# Mutating an Antibody Fv Against a Bacterial DUF4242 Protein

The starting design is an antibody Fv that sits across helices, strands and loops of a bacterial DUF4242 domain-containing protein. All structures and outcomes described here are computed predictions, unverified by experiment.

Target: MARVIVERAFDQPASFADIQAREDQFAWCLEQHRVKFIRSYFSKDRRRMICEYEAPDAETVREVQRTASMPFERIWTAEAFEWE

Starting design: VH: EVQLVESGPALVKPTQTLTLTCSFSGFSLSTVGMQLSWIRQPPGKALEWLALIEDNVYDEYITYSSSLKTRLTISKDTSKSQVVLTMTNMDPVDTATYYCARQNLGNITLNGAFDLWGRGTLVTVSS VL: QPVLTQPPSASGTPGQRVTISCSGSSSFPPYFIASWYQQVPGTAPKLLIYGNNDRPSGVPDRFSGSKSATSASLAISGLQSEDEADYYCAALDGSKPGHVVFGGGTKLTVL

A model of the two together, with the target as the first chain:
């Protein structure tokens, strides 16, 4: 399992509730592919978002994002670091 | 002005290859989440989805109707703001009005709806 | 096979309320999000409802949508003769990325 980052842009300002509803509709797909939402950072203008997932790899997350028809720019595997 | 305009031959002989062009204006297909589909409708029958393209700097994604996959090719000509559909081995059952239509996934509230349609182009395959 | 099923026809008289159903087959994802299209004969389809119950600018509020887990419904109140058209529901079916399934369509006759 790896930490996977999804960078998103929206053509129109989006609400977090609408985004959550879309993921809820496709929750079966996330579960089937072992993709777990961790957290997201949503810009104040509601046009850009960074989402963190735990998943087997970045390509699995890409497939899930496409199936759920979620817009994305880049998807990549990350290593998390915390300030000590 | 935002629009889609289909063009192509009105009449095609059996076994020929059909080439249809969708000219788009007033929006960019390079916008993240912007998708363009071809949909056809035989006379008096239901709408049938054929193919989809998303093509921006971050993702290139193309998919086809499973039953027609071996006969279809979709591509984008960015220099002309056009999307082209090619369908091989045409048969009289392929007679239909062919539409191009837009899905803007970057607008989450649309939920994949087709918010913009061309006027359609009727293609008749002679018997 | 993911399928959206609509009645082939519906009818009503001017001023009445008419509903058109759209039922997802067992292989269709539960809680699908519906869109609806109006097609006047000889013209292209026009988006009427998206997101189950939202209207694009220019669509009268007598058109409304609703959704349960496996079924969607289009309602037309205050029926007018100009509402005589074909109506299609559609949704992402999740069988392939980006794949939209259309219902078979309902021909609405205004008596």
């Amino acid at each position: 399992m790896a930490r996977v980052i999804v960078e998103r842009a929206f053509d129109q300002p989006a609400s977090f509730a609408d985004i959550q509803a879309r993921e809820d509709q496709f929750a079966w797909c996330l579960e089937q592919h072992r993709v777990k939402f961790i957290r997201s950072y949503f810009s104040k203008d509601r046009r850009r978002m960074i989402c963190e997932y735990e998943a087997p790899d970045a390509e699995t997350v890409r497939e899930v994002q496409r199936t759920a028809s979620m817009p994305f720019e880049r998807i990549w595997t990350a290593e998390a670091f915390e300030w000590e | 002005e935002v629009q889609l305009v289909e063009s192509g031959p009105a009449l095609v002989k059996p076994t020929q290859t059909l080439t249809l062009t969708c000219s788009f204006s007033g929006f960019s297909l390079s916008t993240v989440g912007m998708q363009l589909s071809w949909i056809r409708q035989p006379p008096g029958k239901a709408l049938e989805w054929l193919a989809l393209i998303e093509d921006n700097v971050y993702d290139e994604y193309i998919t086809y109707s499973s039953s027609l996959k071996t006969r279809l090719t979709i591509s984008k000509d960015t220099s002309k703001s056009q999307v082209v559909l090619t369908m091989t081995n045409m048969d009289p059952v392929d007679t239909a009005t062919y539409y191009c239509a837009r899905q803007n996934l970057g607008n989450i509230t649309l939920n994949g709806a087709f918010d913009l349609w061309g006027r359609g182009t009727l293609v008749t395959v002679s018997s | 096979q993911p399928v959206l099923t609509q009645p082939p026809s519906a009818s009503g008289t001017p001023g009445q309320r008419v509903t058109i159903s759209c039922s997802g087959s067992s292989s269709f994802p539960p809680y699908f999000i519906a869109s609806w299209y109006q097609q006047v004969p000889g013209t292209a389809p026009k988006l009427l409802i998206y997101g189950n119950n939202d209207r694009p600018s220019g669509v009268p509020d007598r058109f409304s949508g609703s959704k349960s887990a496996t079924s969607a419904s289009l309602a037309i109140s205050g029926l007018q003769s100009e509402d005589e058209a074909d109506y299609y529901c559609a949704a992402l079916d999740g069988s392939k990325p980006g794949h939209v399934v259309f219902g078979g369509g309902t021909k609405l006759t205004v008596l």

Numbering is sequential along each chain. Heavy-chain CDR-H3 reaches target Asp11, Arg22 and the Ser69–Pro71 loop, while CDR-H1 and CDR-H2 cover the target's Phe72–Arg74 strand. Heavy-chain Asp59 forms a salt bridge with target Arg66, and the light chain touches target Gln25, Arg66 and Ser69. Each mutant derives from the best design so far, called the reference.

## 1. CDR-H3 and CDR-L1

The mutant with heavy-chain Thr109→Arg and light-chain Ile33→Asp is predicted to engage the target more strongly than the starting design, and becomes the reference. Arginine packs against target Asp18, which threonine only grazes, and offers a complementary charge. Aspartate turns packing against target Gln25 into a hydrogen bond. Either may outweigh the backbone bond lost between heavy-chain Gly106 and target Asp11.

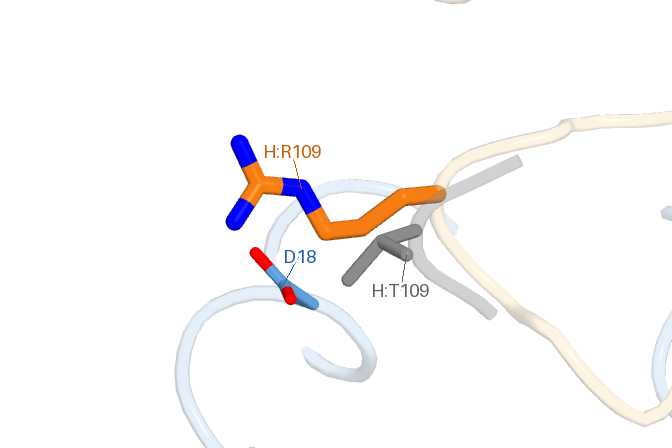
Heavy-chain Thr109→Arg beside target Asp18, with the old side chain gray, the new one orange and the target blue. In every panel, a dashed line is a polar contact in that particular model; the text follows the consensus of the predictions, so the two can differ.

## 2. CDR-H3 and CDR-L1

With heavy-chain Gly106→Asp and light-chain Pro29→Gln and Tyr31→Thr, the binder is expected to bind less readily. Asp106 bonds to the backbone of target Asp11 and Gln12, but heavy-chain Asn104 loses its bond to Asp11. Thr31 trades a backbone bond with target Gln25 for packing on Phe26 and Trp28; position 29 stays disengaged. New contacts evidently guarantee no gain.

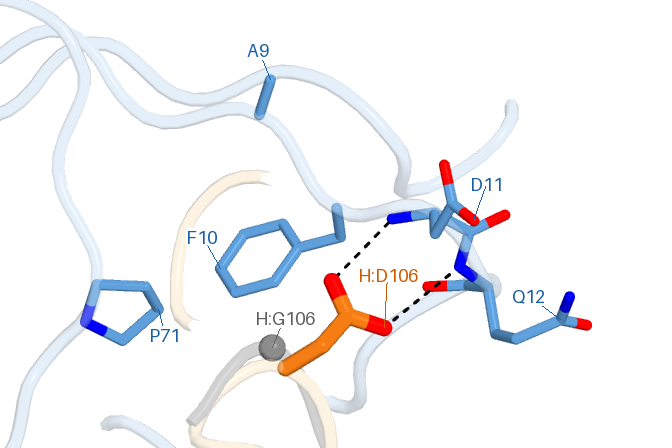
Heavy-chain Gly106→Asp near target Phe10, Asp11 and Gln12.

## 3. CDR-H2 and CDR-H3

Heavy-chain Tyr58→Pro, Arg109→Thr and Asn111→Phe yield a severely compromised binder in the model. Proline gives up tyrosine's packing on target Glu73 and Arg74, threonine withdraws from target Asp18, and phenylalanine cannot hydrogen-bond to target Arg22 as asparagine does.

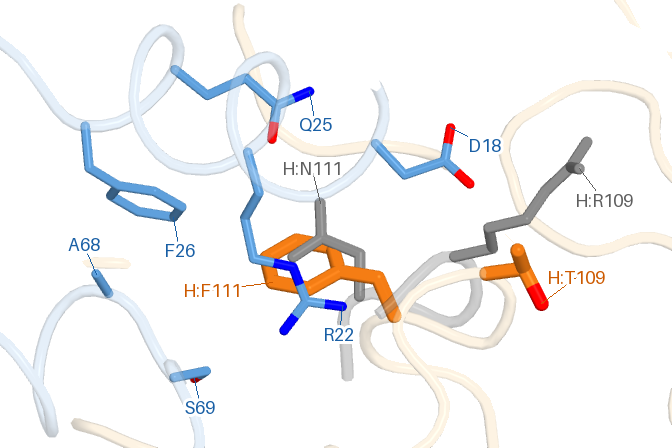
Heavy-chain Asn111→Phe and Arg109→Thr near target Asp18 and Arg22.

## 4. CDR-H2, CDR-H3 and CDR-L1

Heavy-chain Tyr61→Phe and Asn111→Gly with light-chain Tyr31→Asn give a firmer predicted hold, and all are carried forward. Phe61 still packs on target Arg66, while Gly111 and Asn31 give up hydrogen bonds to target Arg22 and Gln25. These contacts do not explain the gain, but suggest both bonds are dispensable.

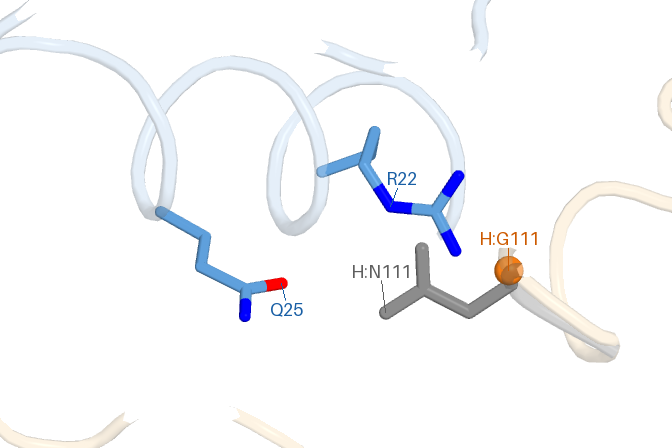
Heavy-chain Asn111→Gly near target Arg22 and Gln25.

## 5. The heavy-chain loops

The predicted affinity with heavy-chain Val32→His, Phe61→His and Leu105→Thr falls far below the reference's. The histidines keep their predecessors' contacts, with target Phe72 and Glu73 and with Arg66 respectively. Thr105 retains target Ser69 but loses Pro71. Greater polarity at these packing positions may be the cost.

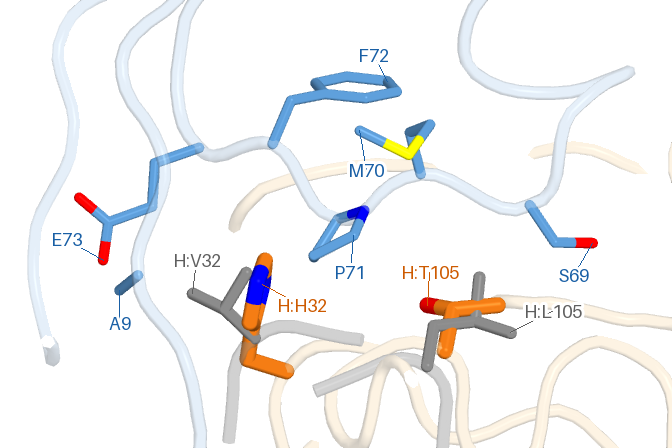
Heavy-chain Val32→His and Leu105→Thr along target Ser69 to Glu73.

## 6. CDR-H3 and CDR-L1

The mutant with heavy-chain Asn107→Ser and light-chain Phe32→Arg is predicted to engage the target less strongly. Arg32 reaches target Phe26 and the Thr67 backbone, whereas phenylalanine only brushes Gln25. Ser107 loses a faint contact with target Asp11, and heavy-chain Asn104 its bond there. The net loss has no clear explanation.

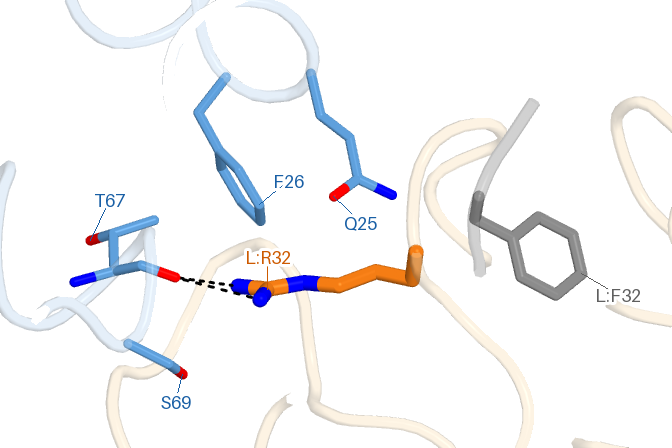
Light-chain Phe32→Arg near target Gln25, Phe26 and Thr67.

## 7. CDR-H3 and CDR-L3

With heavy-chain Gln103→Arg and Leu105→Tyr and light-chain Gly94→Asn, the binder is expected to bind more readily and becomes the reference. Position 103, previously disengaged, now hydrogen-bonds to target Ser69. Tyrosine's broad ring covers target Ser69, Met70 and Pro71, adding Met70, and Asn94 packs on target Trp28.

Elsewhere, heavy-chain Asn56 bonds to the backbone of target Phe72 and Glu73, and heavy-chain Asp59 gains a salt bridge with target Arg62, although the Asn104 bond to Asp11 disappears. The benefit may thus extend beyond the mutated loops.

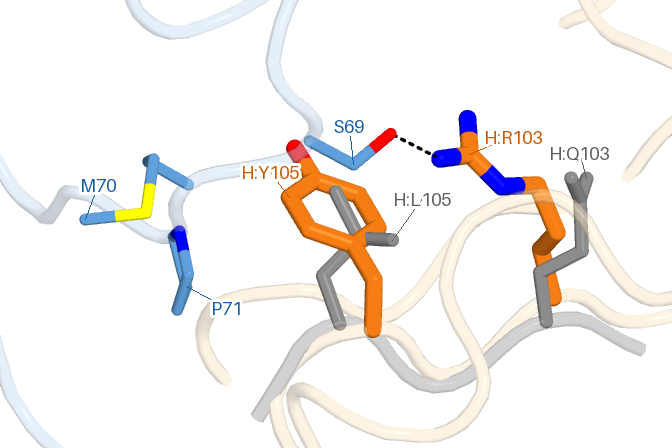
Heavy-chain Leu105→Tyr and Gln103→Arg beside target Ser69, Met70 and Pro71.

## 8. CDR-H3 and CDR-L1

Heavy-chain Arg109→Met with light-chain Asp33→Tyr is modelled as a much poorer binder. Both still pack, but methionine lacks the salt bridge that Arg109 makes with target Asp18 in the reference, and tyrosine loses the hydrogen bond to target Gln25. Heavy-chain Asn56 and Arg103 also lose their bonds. Packing alone seems a poor substitute for polar pairing.

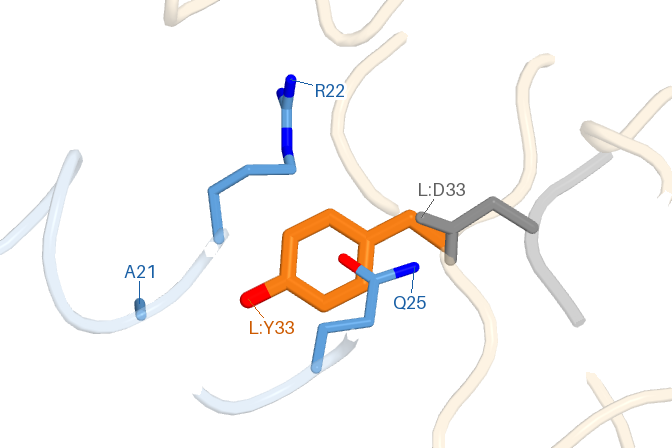
Light-chain Asp33→Tyr near target Arg22 and Gln25.

## 9. The heavy-chain loops

With heavy-chain Gly33→Asp, Tyr58→Asp and Tyr105→Ile, the predicted hold is far looser. Asp58 gains a salt bridge with target Arg74 but leaves Glu73. Ile105 only skims the target's Ser69–Pro71 loop, and Asp33 brings charge near nonpolar target Ala9 and Pro71. The new bridge apparently cannot offset these changes and the lost heavy-chain Asn56 bonds.

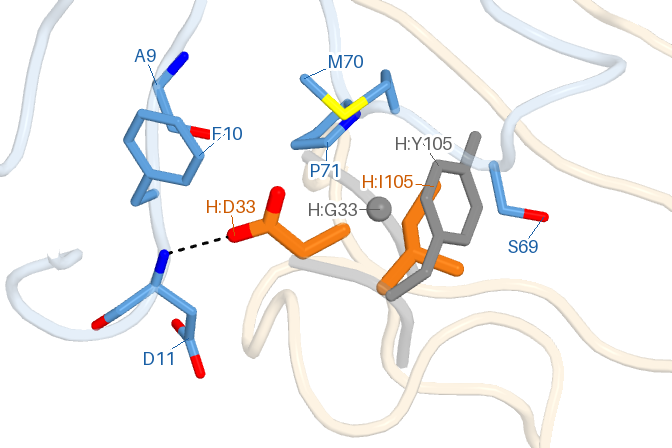
Heavy-chain Tyr105→Ile and Gly33→Asp near target Ala9 and Ser69 to Pro71.

## 10. CDR-H3

The computed affinity with heavy-chain Tyr105→Leu and Arg109→Thr trails the reference's. These reversions remove the packing on target Met70 and the salt bridge to target Asp18, supporting the value of tyrosine and arginine together without separating their contributions.

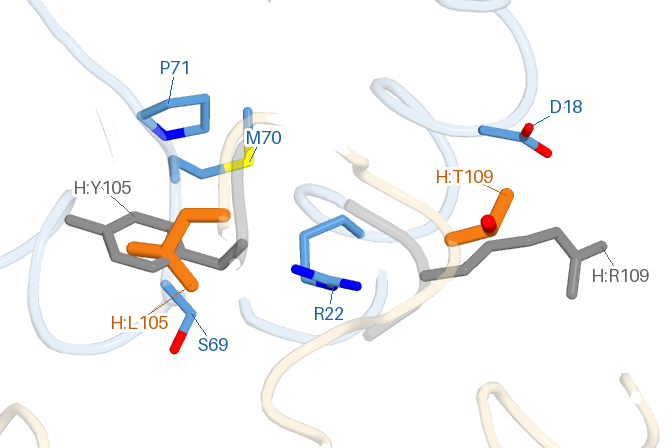
Heavy-chain Tyr105→Leu and Arg109→Thr near target Asp18 and Ser69 to Pro71.

## 11. CDR-H3 and CDR-L3

The mutant with heavy-chain Arg109→Asn and light-chain Leu92→Ile and Pro97→Ala is predicted to engage the target far less strongly. Position 92 remains marginal and Ala97 still packs on target Arg66. Short, neutral Asn109 loses the salt bridge to target Asp18, a plausible cause alongside the bonds lost by heavy-chain Arg103 and light-chain Asp33.

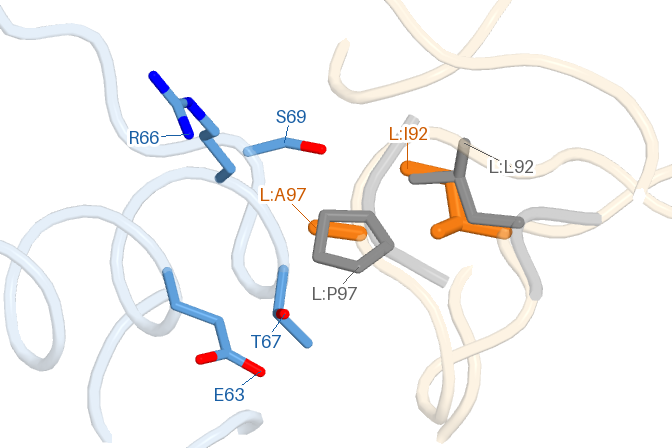
Light-chain Pro97→Ala and Leu92→Ile near target Arg66, Thr67 and Ser69.

## 12. CDR-H3 and CDR-L3

With heavy-chain Tyr105→Phe and Gly111→Lys and light-chain Leu92→Asp, the binder is expected to bind much less readily. Phe105 keeps target Ser69 but loses Met70 and Pro71. Lys111 and Asp92 add charge without firm contact, the lysine near like-charged target Arg22. Heavy-chain Asn56 and Arg103 lose their bonds. Tyrosine's hydroxyl may matter, but the added charges confound that reading.

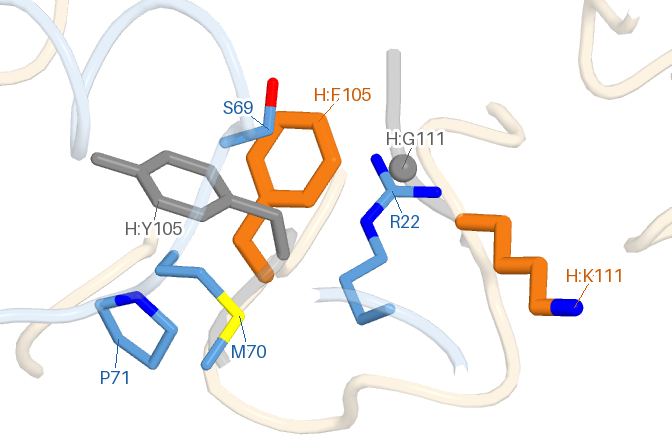
Heavy-chain Tyr105→Phe and Gly111→Lys near target Arg22 and Ser69 to Pro71.

## 13. CDR-H2, CDR-H3 and CDR-L1

Heavy-chain Asp59→Trp and Gly106→Trp with light-chain Pro29→Leu yield a severely compromised binder in the model, with no reliable placement on the target. In the reference, Asp59 pairs with target Arg62 and Arg66, Gly106 grazes target Phe10 and Pro71, and Pro29 packs on target Trp28. Lost charge pairing and added bulk are plausible causes.

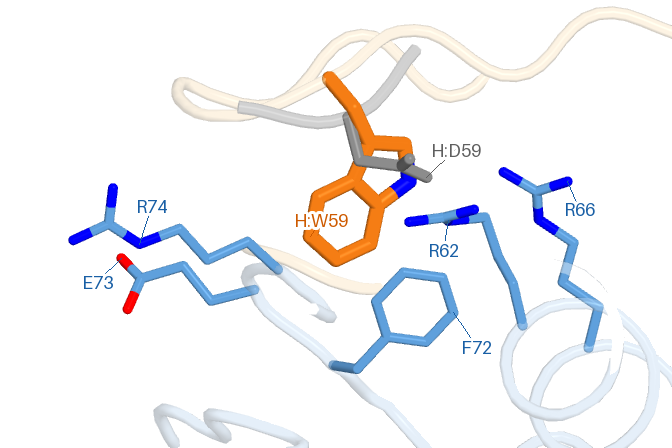
Heavy-chain Asp59→Trp, overlaid on the reference pose, near target Arg62, Arg66 and Phe72.

## 14. CDR-L1 and CDR-L2

Light-chain Phe32→Val and Asn53→Thr leave the predicted hold about the same, and the reference stays. Neither original residue steadily contacts the target, and of the replacements only valine brushes target Gln25, so both positions appear peripheral.

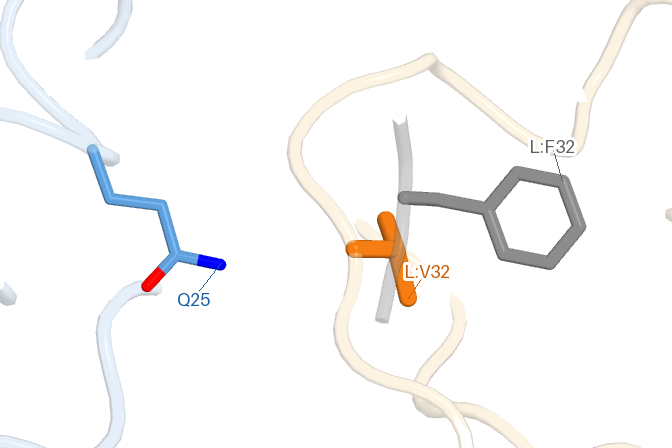
Light-chain Phe32→Val near target Gln25.

## 15. CDR-H2 and CDR-L1

The predicted affinity with heavy-chain Asn56→His and Phe61→Glu and light-chain Asn31→Asp falls far short of the reference's, and the binding position is uncertain. The mutations replace the amide bonded to the backbone of target Phe72 and Glu73, the ring on target Arg66, and a marginal neighbor of target Gln25. Disruption of CDR-H2 seems the likelier cause.

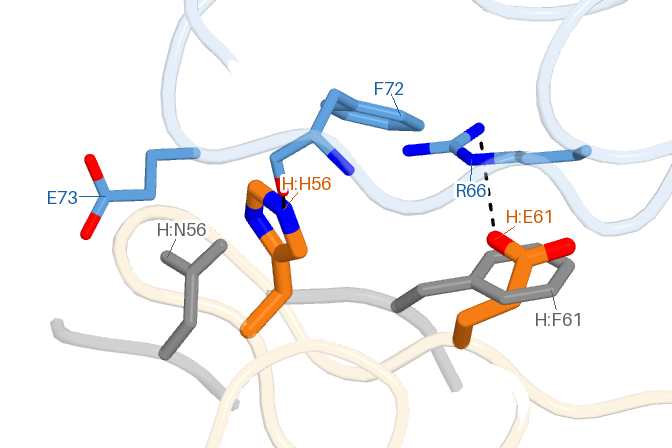
Heavy-chain Asn56→His and Phe61→Glu near target Arg66, Phe72 and Glu73.

## 16. CDR-H2 and CDR-H3

The mutant with heavy-chain Phe61→Trp, Gly106→Ser and Arg109→Glu is predicted to engage the target far more weakly. Trp61 still packs on target Arg66 and position 106 remains marginal. Glu109 replaces the salt bridge with a like charge beside target Asp18, probably causing repulsion, and the heavy-chain Asn56 bonds vanish.

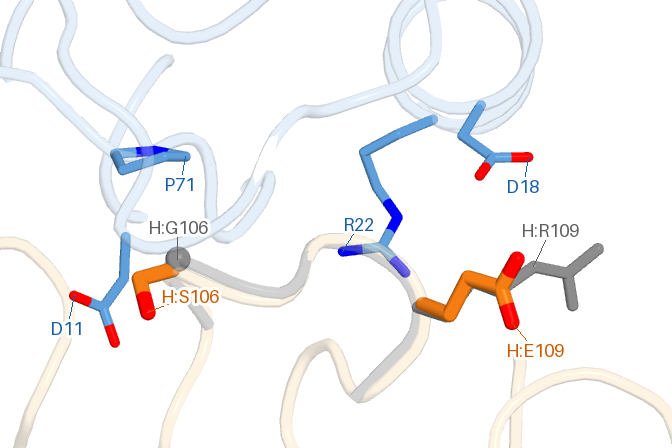
Heavy-chain Arg109→Glu and Gly106→Ser near target Asp18 and Asp11.

## 17. CDR-H2 and CDR-L2

With heavy-chain Glu60→Gln and light-chain Asn53→Thr, the binder is expected to bind much as before, and the reference stays. Position 60 only grazes target Arg66 with or without its charge, and position 53 again has no steady contact.

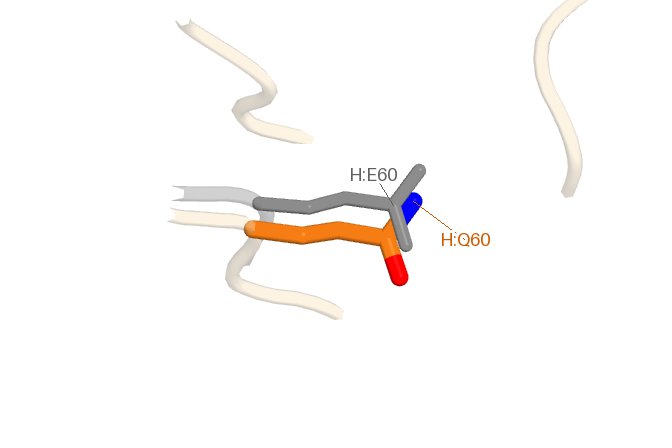
Heavy-chain Glu60→Gln, with no target residue close enough to be drawn.

## 18. CDR-H3

Heavy-chain Arg103→Gln, Tyr105→Glu and Gly106→Gln are modelled as giving a much poorer binder. Gln103 loses the bond to target Ser69, Glu105 loses target Met70, and the heavy-chain Asn56 bonds disappear. Gln106 bonds to the backbone of target Ala9 and Asp11, apparently without compensating.

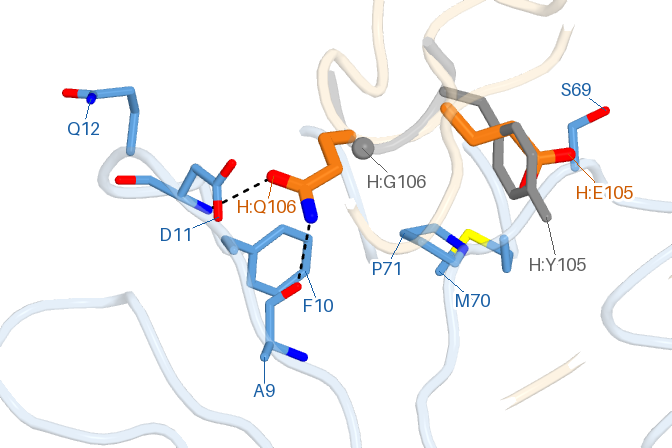
Heavy-chain Tyr105→Glu and Gly106→Gln near target Ala9, Asp11 and Ser69 to Pro71.

## What the target asks of a binder

The best design is mutant 7, which also carries the mutations of mutants 1 and 4. It is predicted to bind far better than the starting design, through a confidently modelled interface.

Final design: VH: EVQLVESGPALVKPTQTLTLTCSFSGFSLSTVGMQLSWIRQPPGKALEWLALIEDNVYDEFITYSSSLKTRLTISKDTSKSQVVLTMTNMDPVDTATYYCARRNYGNIRLGGAFDLWGRGTLVTVSS VL: QPVLTQPPSASGTPGQRVTISCSGSSSFPPNFDASWYQQVPGTAPKLLIYGNNDRPSGVPDRFSGSKSATSASLAISGLQSEDEADYYCAALDNSKPGHVVFGGGTKLTVL

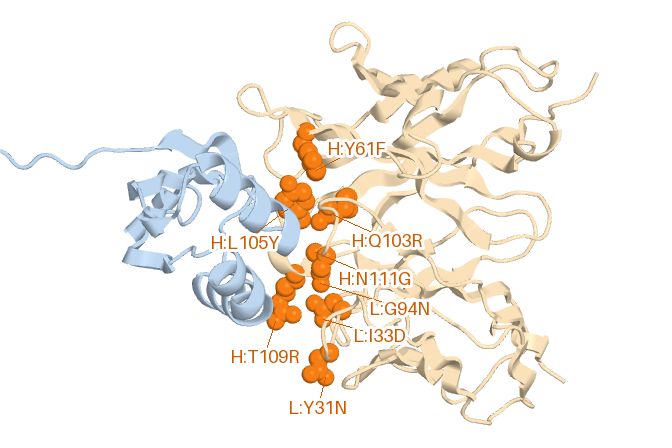
The final complex, with the target pale blue, the binder pale orange and side chains that differ from the start as orange spheres.

Because mutations always come in groups, individual preferences remain inferences. In heavy-chain CDR-H3, the predictions favor a long, positive Arg109 opposite target Asp18, Arg103 bonded to target Ser69, and Tyr105 spread over Ser69–Pro71. Hydrophobic Ile108, never mutated, packs between that loop and the target's Asp18–Arg22 helix.

Elsewhere in the heavy chain, they favor acidic Asp59 between target Arg62 and Arg66, aromatic Phe61 on Arg66, and Val32, Tyr58 and the Asn56 amide along the target's Phe72–Arg74 strand. The light chain supplies a hydrogen-bond acceptor, Asp33, for target Gln25, with Pro29 and Asn94 against target Trp28 and Pro97 against Arg66.

The predictions disfavor neutral or acidic residues at heavy-chain 109, replacing Tyr105, and enlarging Gly106 or Gly111. Extra bonds around target Asp11 are not worth pursuing at the expense of these contacts, since they repeatedly appear in mutants predicted to bind more weakly.